Substitutions in a minibinder against a TrmH family RNA methyltransferase

Target, a TrmH family RNA methyltransferase from Candidatus Saccharibacteria (possibly a single domain): MQNREIVIILHNIRSTYNVGSILRTADGFGVNRVIYSGYTPTPLPYSKLLPHLAAKLTDQIHKTALGAEQTLKSSITDDIKRTLIDLKNTGFQIIGLENNLSGKITHLINDPETKTYLKDKVAILLGEEVLGIPKELHSLVDLFLEIPMYGEKESFNVSIATAILLFYLRCL

Starting binder, 66 residues: DEELTPVVELDGYTDEELRQLVKYGYAKRVRHNGKVYYQFPDEEDAEAFADDSEFKYLAESELEEE

Computed backbone of the complex, before any changes:
Amino acid sequence: MQNREIVIILHNIRSTYNVGSILRTADGFGVNRVIYSGYTPTPLPYSKLLPHLAAKLTDQIHKTALGAEQTLKSSITDDIKRTLIDLKNTGFQIIGLENNLSGKITHLINDPETKTYLKDKVAILLGEEVLGIPKELHSLVDLFLEIPMYGEKESFNVSIATAILLFYLRCL
Amino acid sequence: DEELTPVVELDGYTDEELRQLVKYGYAKRVRHNGKVYYQFPDEEDAEAFADDSEFKYLAESELEEE
């Protein structure tokens, strides 16, 4: 558990606030690598924007990441599908975090049986705040996890959901 | 009971900079009552790009994405 290798993939996260918060949380739980994908705001030196815009995005991410964006081992990908396949070929289990996923079986993190499906090397695929993980990537996800919801909201903010999942994977 | 989203007019940017914000998915270019606005994921991102501009909060049904 405590030696589990964890990669986080930020695929199409929209908010710099969420990106920075996820990075700070990932640093706190000792995540081994972070991969930026799609239109996720990325800090320098990974940004493809003109310098004025790249600087603004970098500053925004820093407000919540507080330097974690510089301490974490990071990379960027232009081909999410190839990245997921390469991770699987090196022994990583691709984990998606989704609620109420139509046509797929999800596993509740509070179910004791769920731990029996987890591997020693995991890559967490995070998707857009509203749209989630694109359906064309679902076939590349090995395991969908779900955080149980007991109130009227159907999901947590992605940065909060990530923190809950990382605590589960690292500490429980 | 539609959720509201922040939009803002952007000044002080070149056409190329505005196109990049849209091209890379960071902002959406939208219209409301004939005026062009940019829709960001949240207020903090809108404020960072708009400096001192006032935000508007509009329902998605009121916006025409371009």

The site comprised target residues T16, Y17, H52, L53, K56, L57, Q60 and K63 in helices, and R14, S15, Y39, P41, K48, L49 and L50 in loops. The binder faced it mainly with its first two helices and nearby loops. All structures and effects described here came from computational prediction, not from measurement. Each candidate was built on the best design so far and compared with it.

Modeling suggested that, upon changing Y to Q at position 13 and K to E at position 28, the binder lost affinity. Loop residue Y13 had rested against target H52, L53 and K56, while K28, on a strand, lay near the like-charged target R14. No reliable pose emerged, so neither change could be assessed separately.

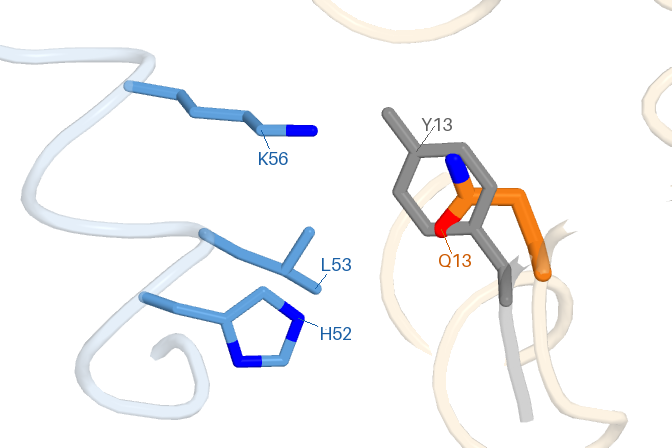
Y to Q at position 13 beside target H52, L53 and K56, with the old side chain gray, the new one orange and target residues blue. Throughout, dashed lines are the polar contacts of just the one model drawn; the discussion ignores those that don't recur across predictions.

The candidate with D to L at position 45 and L to V at position 58 was predicted to outbind the starting design, and became the best design so far. In helix 2, D45 had hydrogen-bonded to target T16, whereas leucine only grazed that area. Binder E44 gained contacts with target S15 and Y17, although binder D42 and A48 lost hydrogen bonds. Strand position 58 made no lasting contact. Removing one of two adjacent acids may have let the other settle, but neither substitution was tested alone.

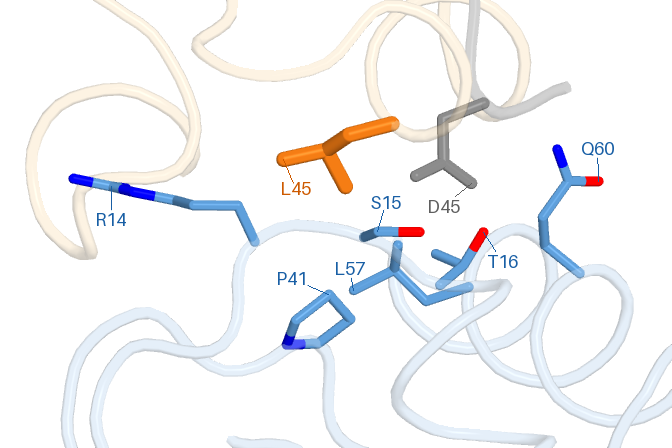
D to L at position 45, with target R14, S15, T16, P41, L57 and Q60.

The Y to W substitution at position 13 reduced predicted affinity. Tryptophan kept the contact with target L53 but not those with H52 and K56, and the salt bridge from binder D51 to target K56 disappeared. The larger ring probably fitted this spot less well.

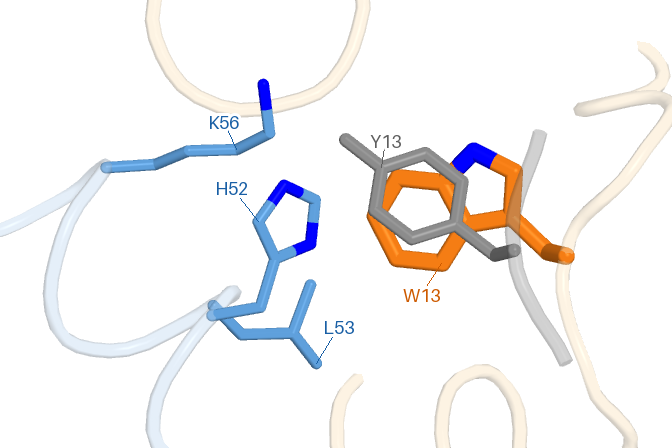
Y to W at position 13, with target H52, L53 and K56.

With E to M at position 17 and E to V at position 44, modeling suggested a large loss of affinity. E17, in helix 1, had hydrogen-bonded to target H52, and E44 to target S15 and the Y17 backbone. Hydrophobic side chains could not replace those bonds, a plausible cause, though the new pose was too uncertain to interpret.

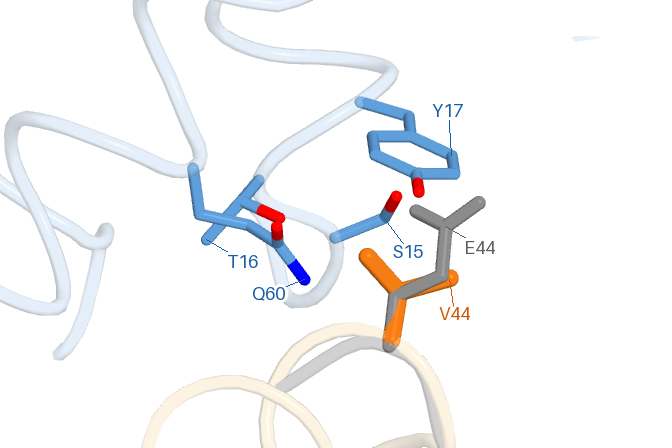
E to V at position 44, with target S15, T16, Y17 and Q60.

The binder with E to K at position 44 and F to Y at position 49 roughly matched the best design so far in predicted affinity, and was not kept. Lysine still lay against target Y17 but lost the glutamate's hydrogen bonds. In helix 2, the tyrosine gave up contact with target L57 and hydrogen-bonded to the target L53 backbone. A loss and a gain may have cancelled.

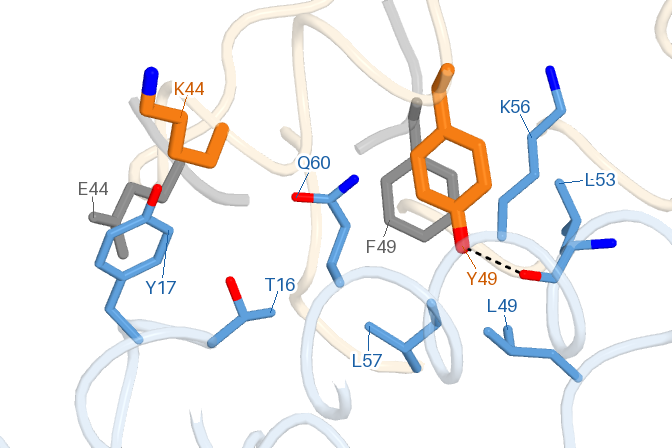
F to Y at position 49 and E to K at position 44, with target T16, Y17, L49, L53, K56, L57 and Q60.

The L to Y substitution at position 21 sharply reduced predicted affinity. This helix 1 leucine had sat against target L53. The variant could not be placed with confidence, but a bulky ring with a hydroxyl may have been too much for a snug hydrophobic contact.

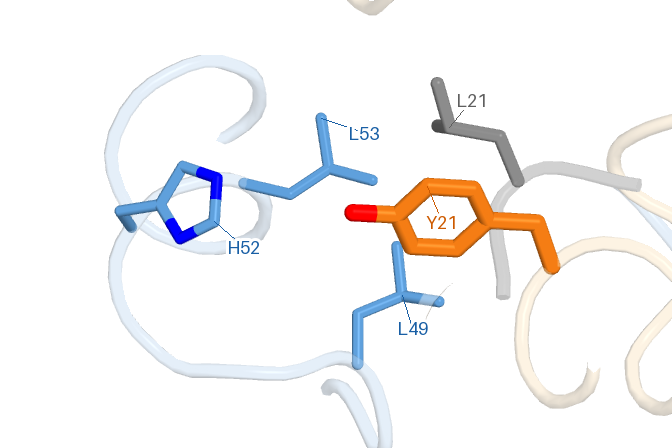
L to Y at position 21, with target L49, H52 and L53.

Modeling suggested that, upon changing Y to F at position 26, the binder retained its affinity, and the tyrosine stayed. The ring in this loop still contacted target P41, L49 and L57, but the hydrogen bond to the target T40 backbone was gone. The hydroxyl apparently added little on balance.

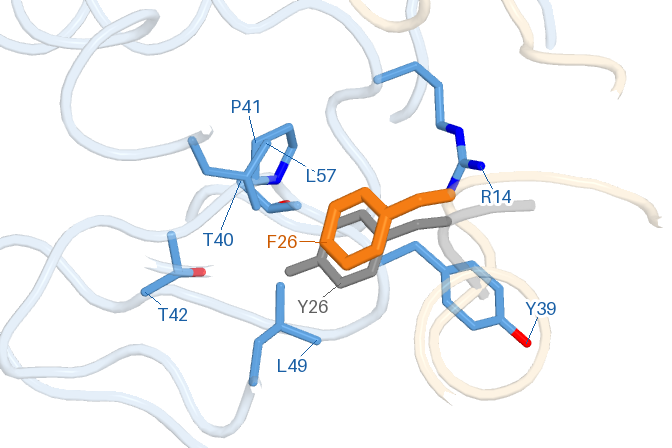
Y to F at position 26, with target R14, Y39, T40, P41, T42, L49 and L57.

The candidate with E to Y at position 16 and F to L at position 49 was predicted to fall far short of the best design so far. In helix 1, position 16 touched target L50 as before, while the smaller leucine at 49 no longer reached target L57. Binder E17 also lost its hold on target H52. New hydrogen bonds from binder D42 to target T16 evidently did not compensate, and either substitution could have been responsible.

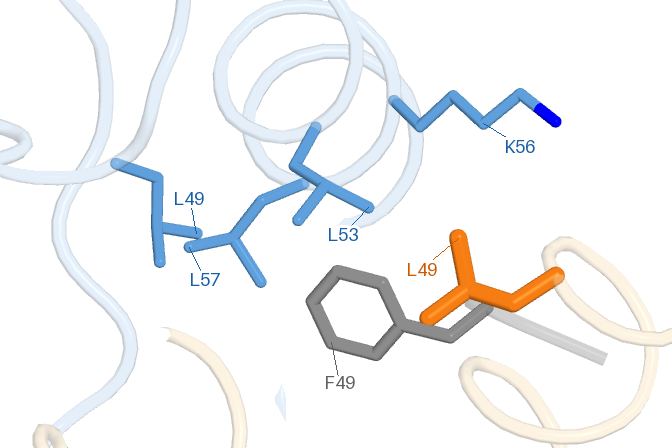
F to L at position 49, with target L49, L53, K56 and L57.

Together, G to R at position 12 and Y to S at position 26 lowered predicted affinity. The loop glycine had only brushed target H52, and arginine found no stable partner. Serine traded the ring's hydrophobic contacts for hydrogen bonds with target R14. The pose shifted, taking binder Y13 off target H52 and K56, which suggested that the ring had helped seat the binder.

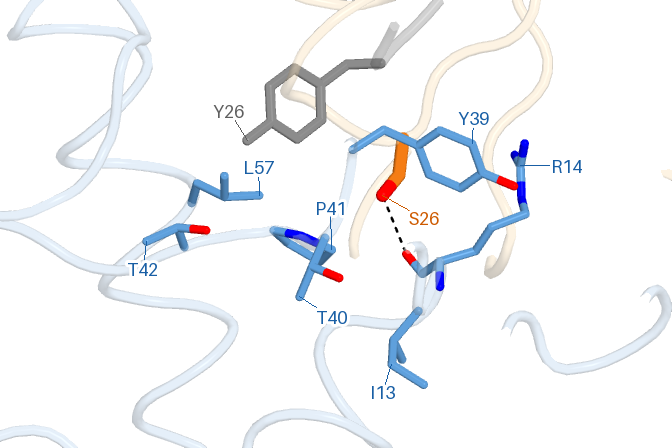
Y to S at position 26, with target I13, R14, Y39, T40, P41, T42 and L57.

Upon changing E to H at position 17 and Y to N at position 24, the binder lost much of its modeled affinity. E17 had lain against target L50, H52 and L53, and Y24, further along helix 1, against target K48 and L49. Asparagine offers far less packing surface than tyrosine, but without a dependable pose the cause remained open.

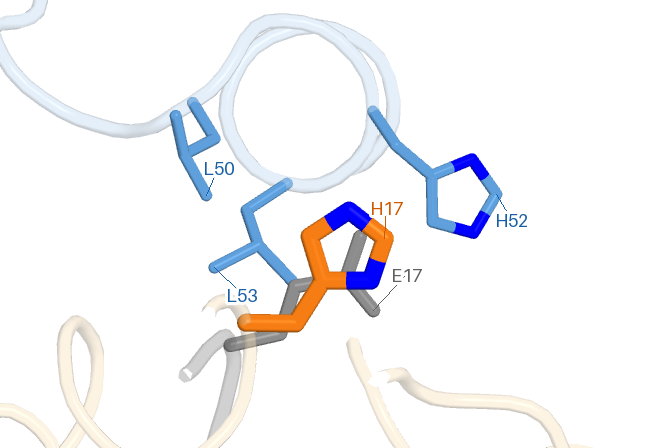
E to H at position 17, with target L50, H52 and L53.

The binder with E to M at position 47 was predicted to match the best design so far, and was set aside. Both side chains at this helix 2 position made only glancing contact with target Q60, consistent with a tolerant edge of the interface.

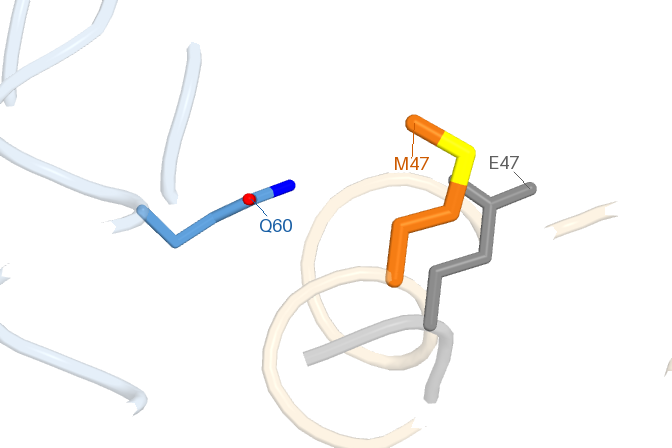
E to M at position 47, with target Q60.

The E to D substitution at position 44 enhanced predicted affinity and was carried forward. Aspartate kept the glutamate's bonds to target S15, Y17 and Q60, added hydrogen bonds to the side chain and backbone of target T16, and packed against S15 and T16. The shorter side chain probably placed its carboxylate more neatly among these donors.

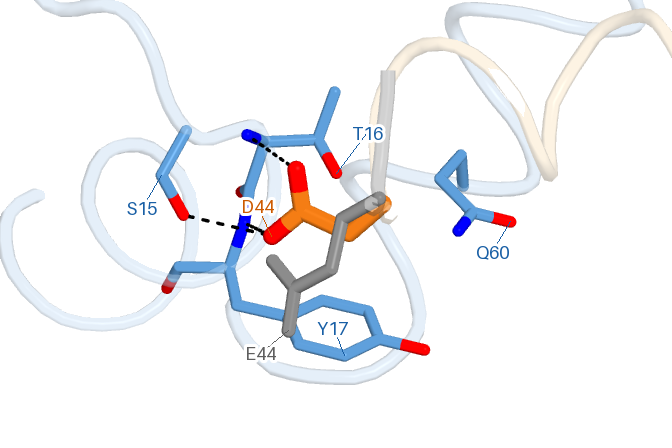
E to D at position 44, with target S15, T16, Y17 and Q60.

Modeling suggested that, upon changing E to R at position 17 and Q to D at position 20, the binder lost affinity heavily. Q20, in helix 1, had contacted target L49 and L50 and hydrogen-bonded to the L50 backbone. Aspartate is shorter and charged, and arginine reversed the charge facing target H52. Either could have hurt, and no trustworthy pose was obtained.

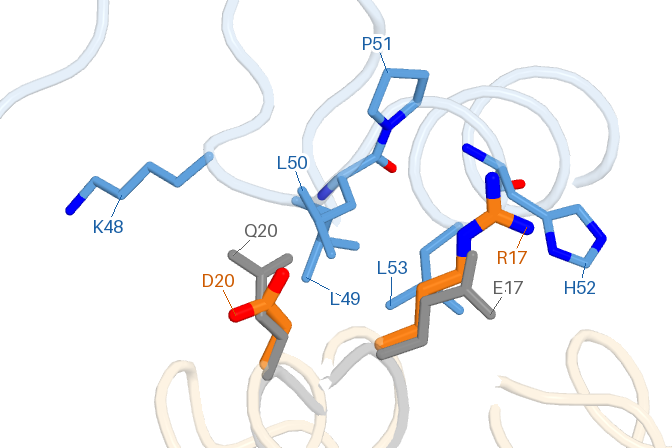
E to R at position 17 and Q to D at position 20, overlaid on the earlier design's pose, with target K48, L49, L50, P51, H52 and L53.

The candidate with E to H at position 17 alone was predicted to underperform the best design so far. Histidine preserved the packing against target L50, H52 and L53 but not the hydrogen bond to H52, which pointed to the value of that bond. The drop was milder than when position 24 had also changed, hinting that binder Y24 mattered too, although the parent designs differed.

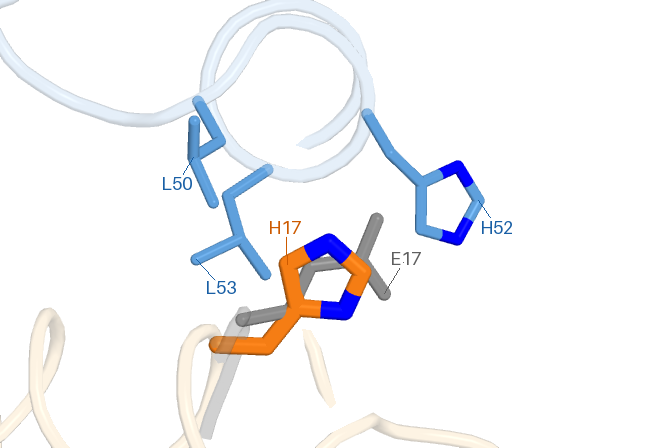
E to H at position 17, with target L50, H52 and L53.

The paired substitutions Y to G at position 13 and D to G at position 51 greatly reduced predicted affinity. They removed both the ring's contacts and the salt bridge from loop residue D51 to target K56. Binder F49 also slipped off that lysine, so much of the grip around it was lost at once.

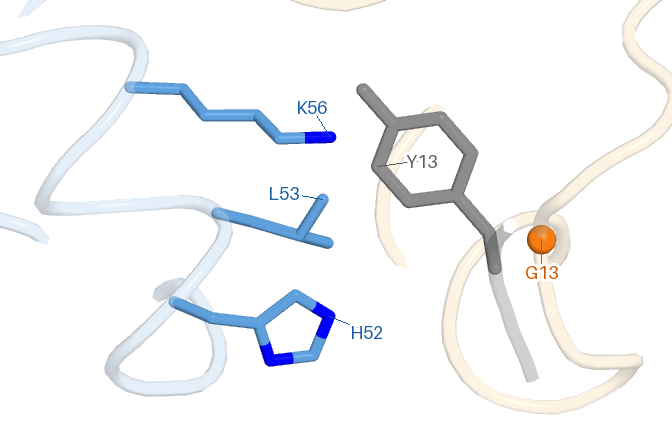
Y to G at position 13, with target H52, L53 and K56.

When Y to F at position 26 was tried again, now alongside D44, modeling suggested a gain in affinity, and it was kept. In this background the tyrosine had contacted only target L49 and L57, with no hydrogen bond to T40. Phenylalanine reached target P41 as well, although contacts elsewhere, including binder D51's salt bridge, lapsed. Shedding an unpaired hydroxyl may explain why the same change now helped.

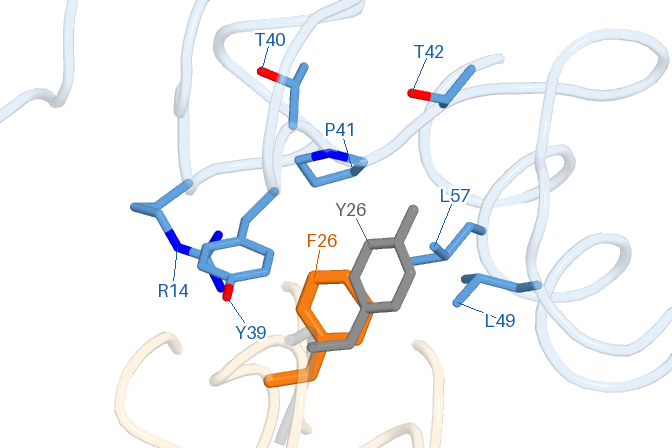
Y to F at position 26, with target R14, Y39, T40, P41, T42, L49 and L57.

The binder with K to E at position 23 and P to F at position 41 was predicted to outbind the best design so far, and replaced it. In helix 1, K23 had only skimmed target Y39, and glutamate made no consistent contact. The loop proline had by then no stable contact, whereas phenylalanine lay against target R14, as aromatic rings often do with arginine. Binder D51's salt bridge returned, while binder D44 lost its hydrogen bonds to target T16. The ring was the likelier contributor, but it was not tested alone.

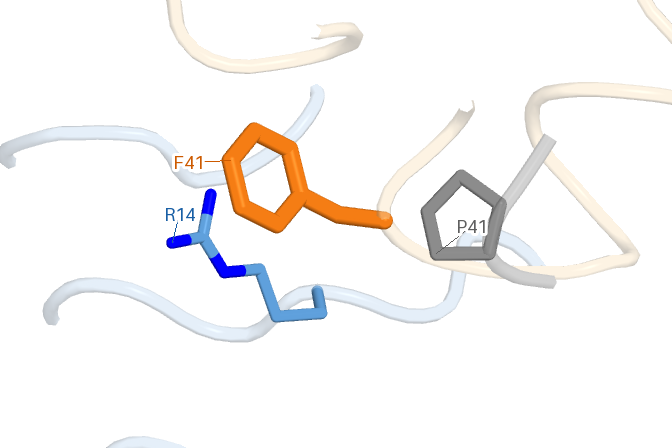
P to F at position 41, with target R14.

That candidate was the best overall, with a confidently modeled interface and predicted affinity far above the start. It carried K to E at position 23, Y to F at 26, P to F at 41, E to D at 44, D to L at 45 and L to V at 58.

Final binder: DEELTPVVELDGYTDEELRQLVEYGFAKRVRHNGKVYYQFFDEDLAEAFADDSEFKYVAESELEEE

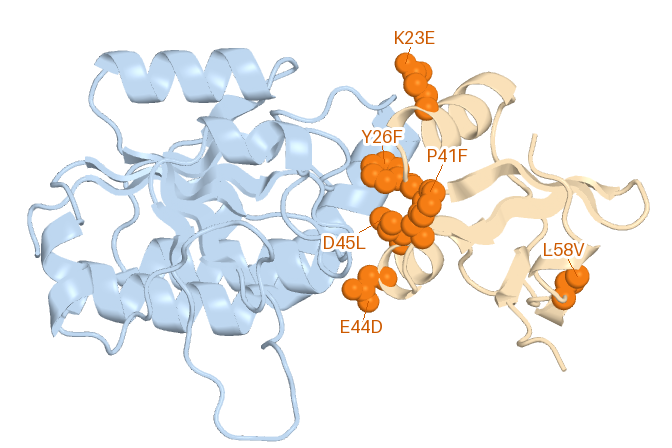
The final complex, with the target pale blue, the binder pale orange and the side chains that differ from the start as orange spheres.

The predictions favored covering the hydrophobic surface around target L49, L50, L53 and L57 with well-sized side chains: binder Y13, L21 and F26, probably supported by Y24 and an aromatic ring at 49. Among polar contacts, they favored glutamate at 17 facing target H52 and a short acid at 44 facing target S15 to Y17. Binder Q20 against the target L50 backbone, D51 against target K56 and F41 against target R14 also featured, though their individual value was unresolved. Binder position 47 tolerated methionine. The changes to avoid, by these predictions, were larger rings at 13 or 21 and replacement of E17. Candidates that stripped the ring from 13, 24, 26 or 49 also fared worse, always in combination with another substitution.